The target is Carboxymuconolactone decarboxylase-like domain-containing protein.

Target sequence: MPLINTVKPENATGELAELYGKIEAMRGRVSNSAQIFSASPELIKQQMAFIEYYMVKQKALSMPLLASIRMLISDKNSCSYCVDFNASILINMLGWSPKDVEAIRANPNDAKLDTKEKAMLLFVLKAVRTPHDVNASDIQALRELGYNDGEILDATNHGARMSAIDIIFDTFKIEKDF

Starting binder sequence: SMKKKIKKFIKKHLKRLKKNKEQGFSPEQLAFLAWLAAAYTIQEFGLDEDDLEELKQAFLSGIDGDDDPLEKFFQ

Predicted structure:
């Protein structure tokens, strides 16, 4: 159904089978979000490293903040797979109600985040959607809230990389499998 | 105390995982949610990232009523 050929887990060999084995061990199965990269397994490996950095290694950007960034970027990019995936994290893991999710889709200022994290969310949305509108005062406001430049870069990169993933999923017509 | 905070956090996420199982979530969905709960716990309390897989398995055991593996992480 995707517009490019994908390798199903049962047909994987070599390095792809090893990567799929790691994904299955971590997540319980190999989702379409991994399989859509299977024609170029190096991209799976890079995505796994990206996930490991944000979800495990870095400590400054909370899971609620990161999931909110991903969901709202994907909502703007019309990637329903990614919207639904990240909404499910907010609801099923983080305890948000479906109404809480609907509220932040309508207005990001309604995010269930503290003032500091909400400012970062709004900044990342601006940065990804209209990067040419970002100015020095936007950066200074985040610094005054206690973010350092590495954290500002990490958050912006998370949103930008989500947008890149949304483009791939929309281009190749990923199917929902959850 | 820090131990008490970790215990409350783990128990909260375990309770949510049990609800998800009761709602009919598949084993694959529960494995992913347990992975997220483990990662979030490590992130929240600065725990050893090398313990991620063990903590994930501890959450999964806790869903089935065996809390012994989880007790390691809040003692």

Every structure and outcome here is a model's prediction, not an experimental result.

## Candidate 1

The mutations are H to V at position 13, R to W at 16 and A to K at 31. This variant's affinity is estimated to be lower than that of the parent sequence, meaning the best design so far, here the starting binder.

In helix 1, V13 still packs against target M93. R16 lies along target residues 92 to 95 and hydrogen-bonds to the M93 backbone, whereas W16 touches only G95. In helix 2, K31 adds a bond to the target's A25 backbone. Losing the arginine's contacts may outweigh that gain.

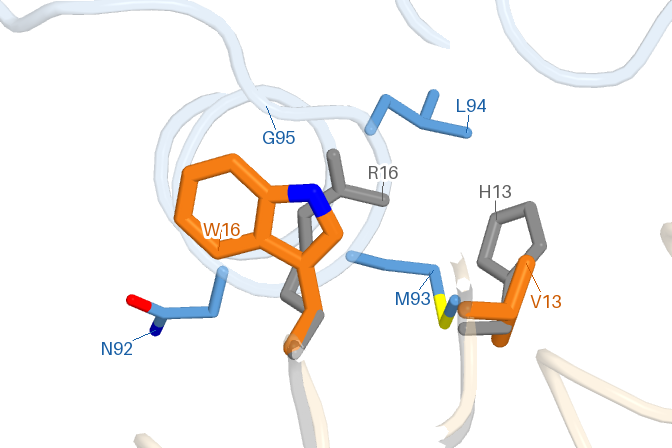
R to W at 16 and H to V at 13 near target N92, M93, L94 and G95, with old side chains gray, new ones orange and target residues blue. Dashes in these pictures mark polar contacts in a single prediction; the discussion ignores those that don't recur across predictions.

## Candidate 2

Introducing N to Q at position 20, F to I at 32 and L to M at 36 sharply lowers predicted affinity.

Q20 keeps the hydrogen bond to the target's N92 backbone. In helix 2, F32 rests against target R27 and F85, while the smaller I32 only grazes R27. M36 retains target I89 and reaches F85, but gives up M63 and M93. Poorer filling of this hydrophobic patch is a likely cause, though no mutation is isolated.

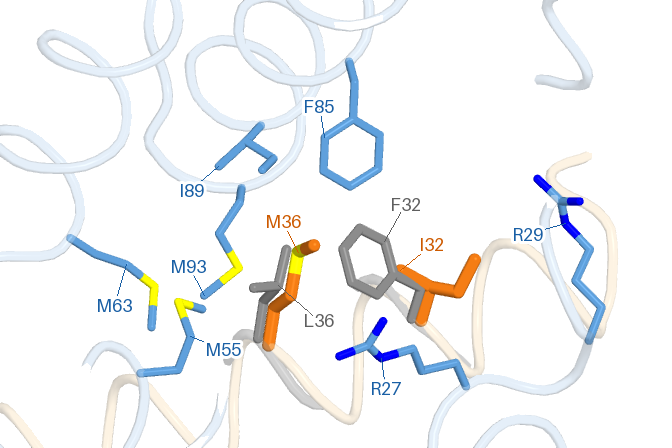
L to M at 36 and F to I at 32, with target R27, M63, F85, I89 and M93.

## Candidate 3

With E to D at position 28, Y to F at 40 and E to R at 49, the modelled grip is far looser than before.

In the parent sequence, E28 contacts target G28 and R29, Y40 contacts M63, P64, M93 and L94, and E49 contacts K57. The mutations shorten an acid, remove a hydroxyl and put a positive charge near a target lysine. The variant's placement is too uncertain to show which matters.

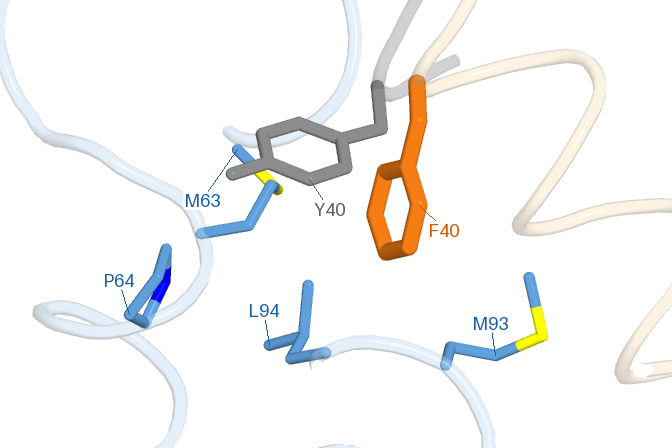
Y to F at 40, with target M63, P64, M93 and L94.

## Candidate 4

The mutation is K to L at position 56, in helix 3. Affinity is estimated to be close to that of the parent sequence, which stays.

K56 hydrogen-bonds to the backbone of target A25 and M26, while L56 makes no lasting contact. Elsewhere, binder A39 gains packing on target M55 and binder E49 forms a salt bridge with target K59. The lysine's bonds seem dispensable, or are offset by these gains.

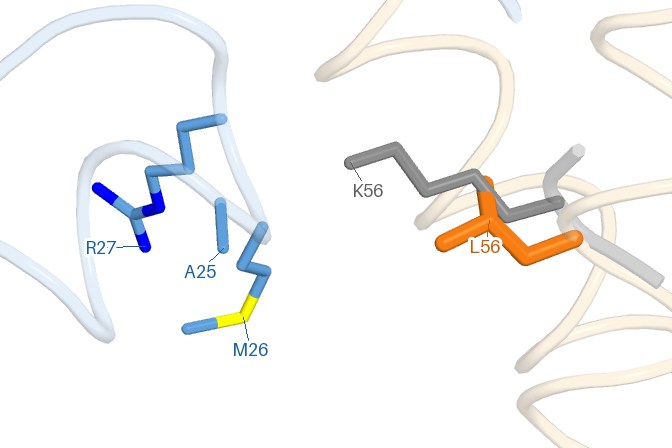
K to L at 56, with target A25, M26 and R27.

## Candidate 5

Introducing L to Q at position 36 lowers the binder's predicted affinity.

L36 sits among target M63, I89 and M93, and Q36 keeps only M93. A polar amide is probably a poor partner for these greasy side chains, and new contacts from binder F32 and W35 do not make up the difference. Methionine in candidate 2 also loses M63, so leucine's shape may matter along with its hydrophobicity.

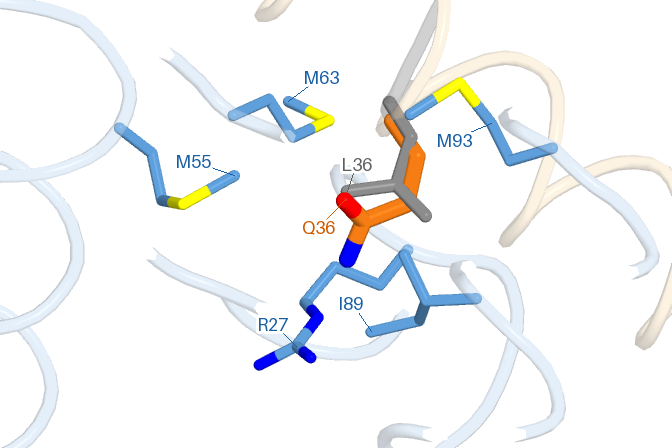
L to Q at 36, with target M63, I89 and M93.

## Candidate 6

With H to Y at position 13 and E to Q at both 28 and 49, the computed grip is no tighter or looser than before.

Y13 packs on target M93 as the histidine does, Q28 stays against target G28 and R29, and Q49 keeps target K57 while adding V56. Neither negative charge appears essential in this setting. The starting binder remains the parent sequence.

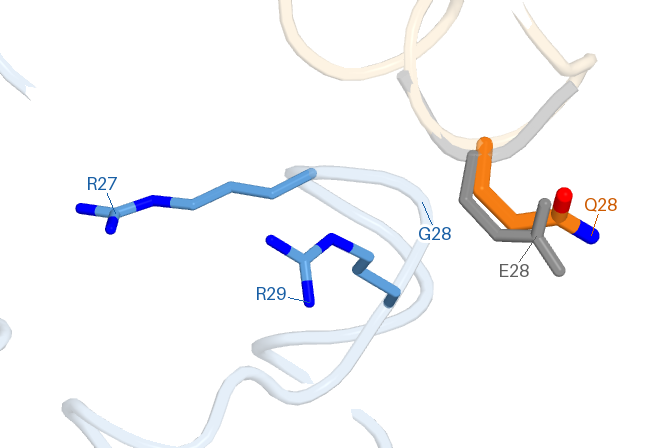
E to Q at 28, with target R27, G28 and R29.

## Candidate 7

The mutation is A to H at position 31, in helix 2. This variant's affinity is estimated to be higher than that of the parent sequence.

A31 hardly reaches the target. H31 hydrogen-bonds to the backbone of target A25 and M26 and packs against R27 and G28. Binder F32 also gains a backbone-to-backbone bond with R27, and W35 adds packing on target R27 and I51. Those neighboring gains also appear in weaker candidates, so the histidine's own fit, a polar ring against the end of a target helix, is the likelier explanation. This becomes the parent sequence.

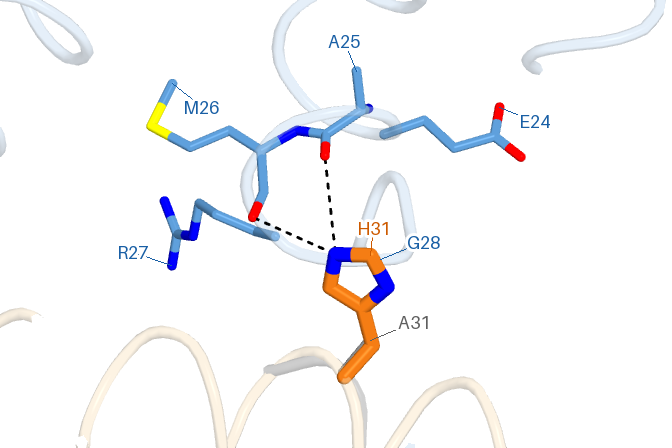
A to H at 31, with target A25, M26, R27 and G28.

## Candidate 8

Introducing W to Y at position 35 leaves predicted affinity about where it is.

The smaller ring keeps target M26, R27 and M55 but no longer reaches I51, and binder Q43 shifts a backbone bond from target L61 to M55. Either aromatic seems able to cover the two methionines. The mutation is not carried forward from here.

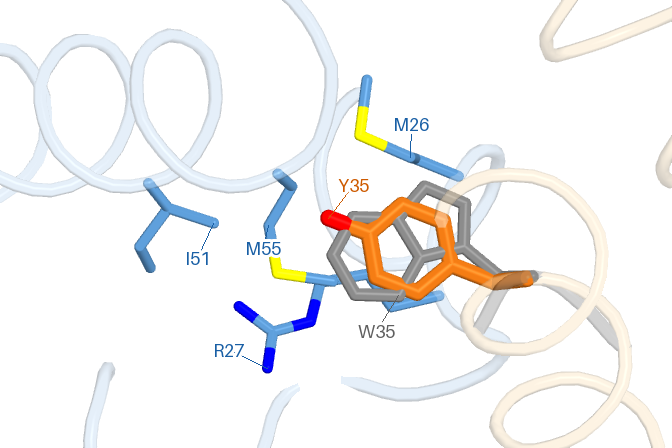
W to Y at 35, with target M26, R27, I51 and M55.

## Candidate 9

With N to Q at position 20, W to Y at 35 and K to V at 56, the modelled grip is tighter than before.

Q20 preserves the bond to the target's N92 backbone, and Y35 packs as in candidate 8. Binder V56 loses the lysine's backbone bonds and only brushes target M26. The gains lie elsewhere: binder R16 bonds to the N92 backbone, I42 packs on target V56, and E49 forms a salt bridge with target K59. No one mutation can be credited, and all three enter the parent sequence.

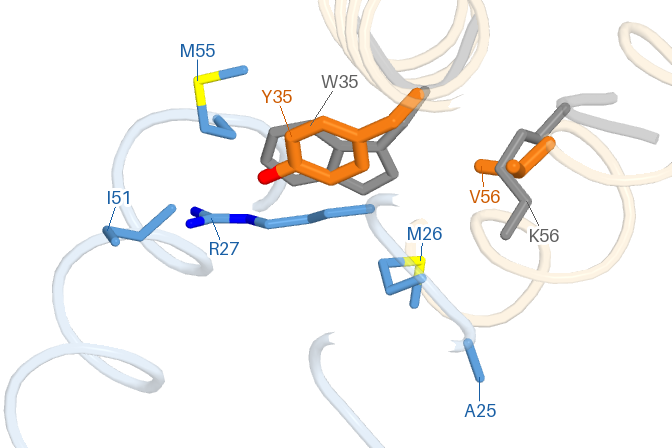
W to Y at 35 and K to V at 56, with target A25, M26, R27, I51 and M55.

## Candidate 10

The mutations are H to E at position 13, A to F at 39 and L to I at 52. Affinity is estimated to be far below that of the parent sequence.

E13 nearly loses touch with target M93. F39 adds target V56 to the alanine's M55 contact, while I52 keeps target M26 but loses V56. Binder Y35 comes off M55, and L36 comes off target M63. The bulky F39 may push helix 2 away, although the other mutations could contribute.

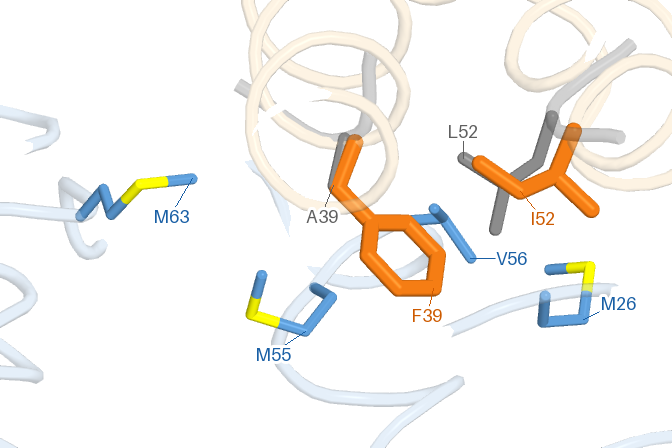
A to F at 39 and L to I at 52, with target M26, M55, V56 and M63.

## Candidate 11

Introducing R to L at position 16, E to D at 44 and E to R at 53 greatly lowers predicted affinity.

Leucine cannot reproduce R16's hydrogen bonds to the backbone of target N92 and M93, and only skims N92. D44 loses a marginal contact with target S62, and R53 still packs on target M26. Binder L36, Y40 and E49 also lose contacts. As in candidate 1, removing the arginine is a plausible but unisolated cause.

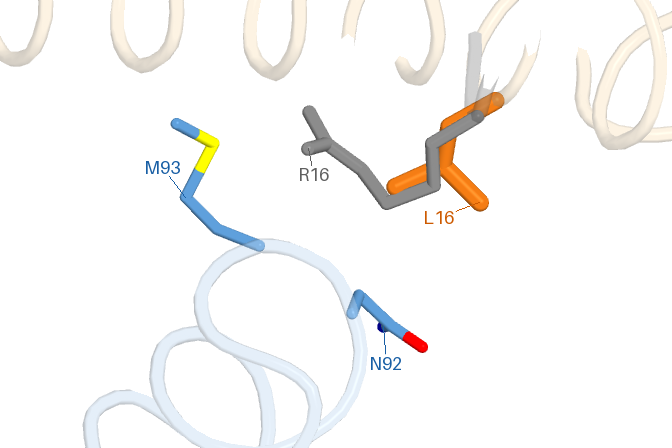
R to L at 16, with target N92 and M93.

## Candidate 12

With E to K at position 28, D to S at 68 and Q to N at 75, the computed grip is essentially unchanged, and the parent sequence stays.

E28 packs on target R29, while K28 only brushes residues 27 to 29. Position 68 in helix 4 and position 75 at the chain's end make no stable target contact either way. Tolerance of a charge reversal suggests that position 28 contributes little.

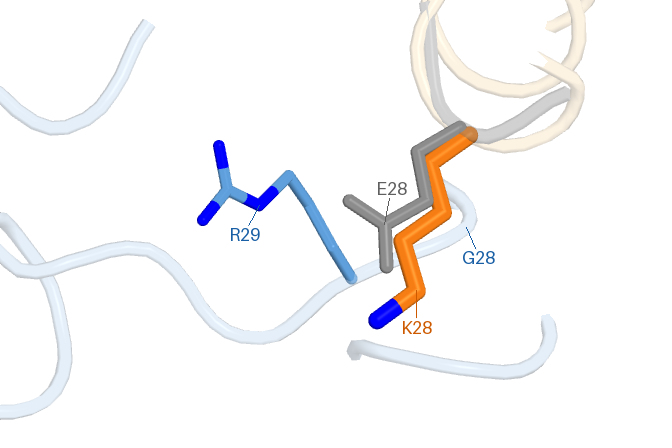
E to K at 28, with target G28 and R29.

## Candidate 13

The mutations are H to Y at position 13, E to I at 49 and L to V at 52. This variant's affinity is estimated to be lower than the parent sequence's.

Y13 keeps target M93. I49 packs on target E52, V56 and K57 but cannot form the salt bridge with K59, and the shorter V52 loses target V56. Binder R16 and Y35 lose contacts too. Since candidate 6 tolerates Y13 and a neutral residue at 49, suspicion falls on the shortened 52 or on a hydrophobic residue at 49.

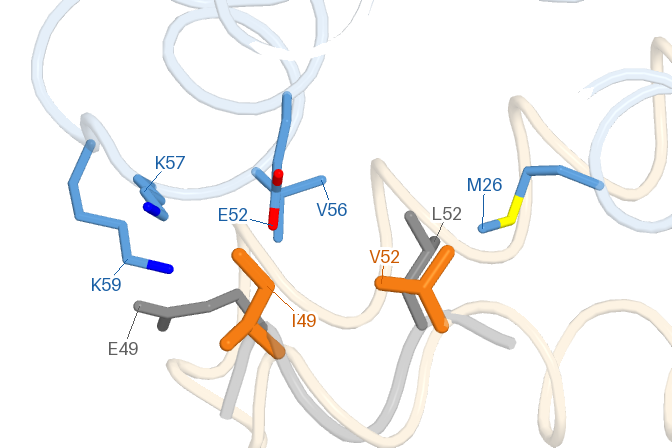
E to I at 49 and L to V at 52, with target M26, E52, V56, K57 and K59.

## Candidate 14

Introducing I to F at position 42, Q to M at 43 and V to Q at 56 lowers predicted affinity.

Q43, late in helix 2, hydrogen-bonds to the backbone of target Y54, L61 and M63, whereas M43 can only pack on S62 and M63. F42 loses target V56 and grazes K59. Q56 restores bonds to target A25 and M26, but binder F32 and Y35 lose contacts. The missing amide at 43 and the extra bulk at 42 are both plausible causes.

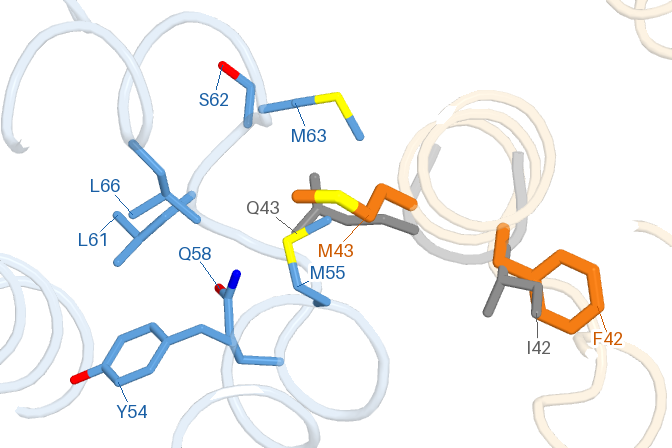
Q to M at 43 and I to F at 42, with target Y54, L61, S62 and M63.

## Candidate 15

With E to Q at position 54, the modelled grip is about the same as before.

This helix 3 position has no persistent target contact with either residue, which probably explains why its charge matters little. Binder L47 gains a backbone hydrogen bond to target K59 without evident benefit, and the parent sequence stays.

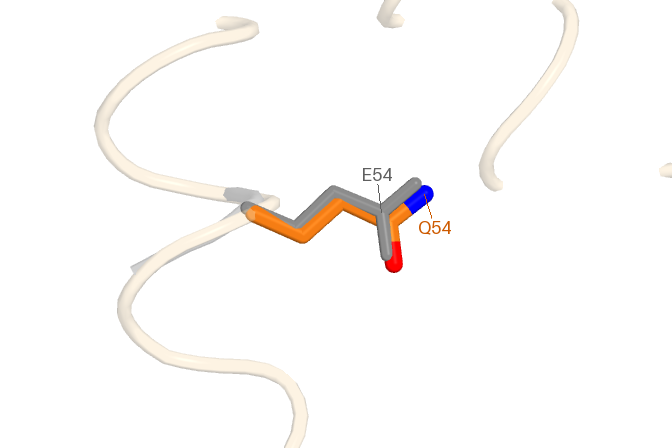
E to Q at 54, with no target residue close enough to draw.

## Candidate 16

The mutation is I to W at position 42. Affinity is estimated to be much lower than that of the parent sequence.

W42 still packs on target V56, but the surrounding interface suffers. Binder Y35 loses target M55, Q43 trades its bond to the M63 backbone for one to Q58, and E49 leaves V56 and ends up near the like-charged target E52. The site seems too small for a large ring, consistent with F42 in candidate 14.

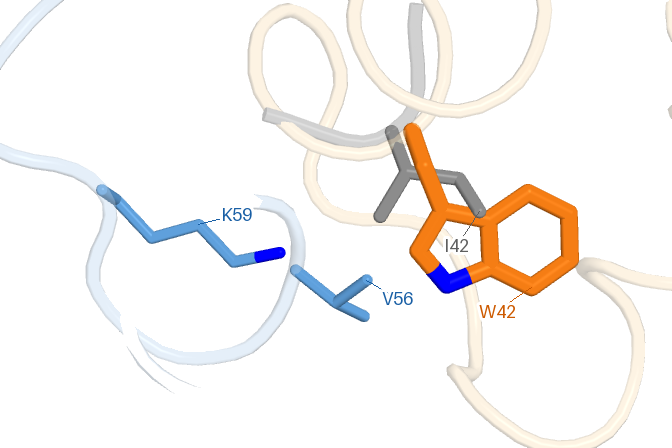
I to W at 42, with target V56 and K59.

## Candidate 17

Introducing E to P at position 53 keeps predicted affinity roughly level, and the parent sequence stays.

P53 packs on target M26 just as E53 does, so this contact apparently needs no charge. Proline often disturbs a helix, but no contact changes here.

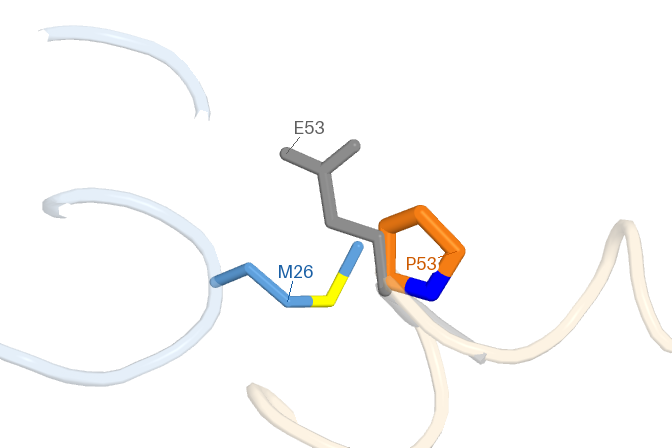
E to P at 53, with target M26.

## Candidate 18

With Q to P at position 20, the computed grip is looser than before.

P20 touches target N92 but cannot donate the hydrogen bond that asparagine and glutamine both make to its backbone. Binder R16 loses its own N92 bond and shifts toward target L94 and G95, while H13 loses target M93 and L36 loses M63. The missing bond, perhaps with distortion of helix 1, probably accounts for the decline.

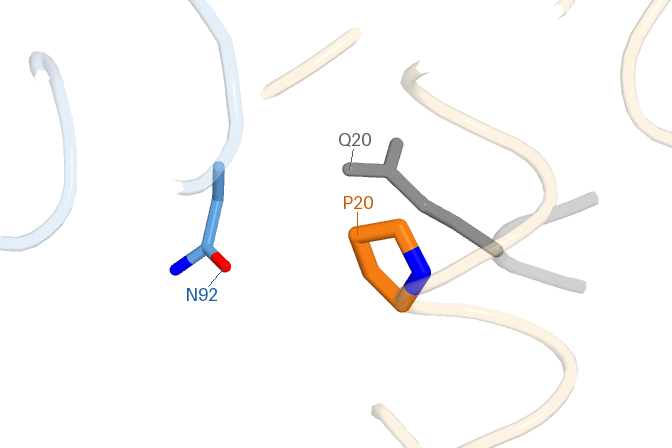
Q to P at 20, with target N92.

## Final design

The best design overall is candidate 9, carrying N to Q at 20, A to H at 31, W to Y at 35 and K to V at 56. It is predicted to bind far better than the starting binder, with a confidently modelled interface.

Final sequence: SMKKKIKKFIKKHLKRLKKQKEQGFSPEQLHFLAYLAAAYTIQEFGLDEDDLEELVQAFLSGIDGDDDPLEKFFQ

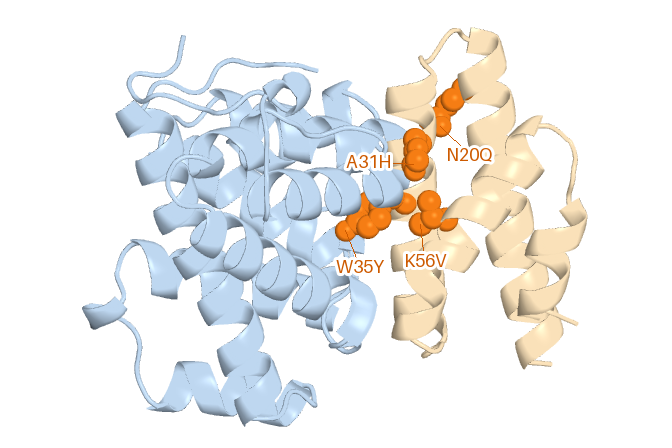
The whole final complex, with the target pale blue, the binder pale orange and side chains that differ from the start as orange spheres.

## What the target wants

The predictions favor a closely fitted hydrophobic face on binder helix 2. F32 meets target R27 and F85, tyrosine or tryptophan at 35 covers M26 and M55, L36 sits among M63, I89 and M93, and Y40 lies against M63, P64, M93 and L94. A small residue at 39, isoleucine at 42 and leucine at 52 suit the area around target M55 and V56.

Around that face, they favor hydrogen-bond donors that reach the target's backbone: R16 and an amide at 20 for the N92 region, H31 for A25 and M26, and Q43 for Y54, L61 and M63. H31 is the one gain traced to a single mutation. Binder positions 28, 53, 54, 56, 68 and 75 tolerate at least some changes.

The predictions most clearly disfavor glutamine at 36, tryptophan at 42 and proline at 20. Combined mutations also caution against replacing R16 or Q43 with hydrophobic residues, shrinking 32 or 52, enlarging 39, or putting a positive charge at 49 beside the target's lysines.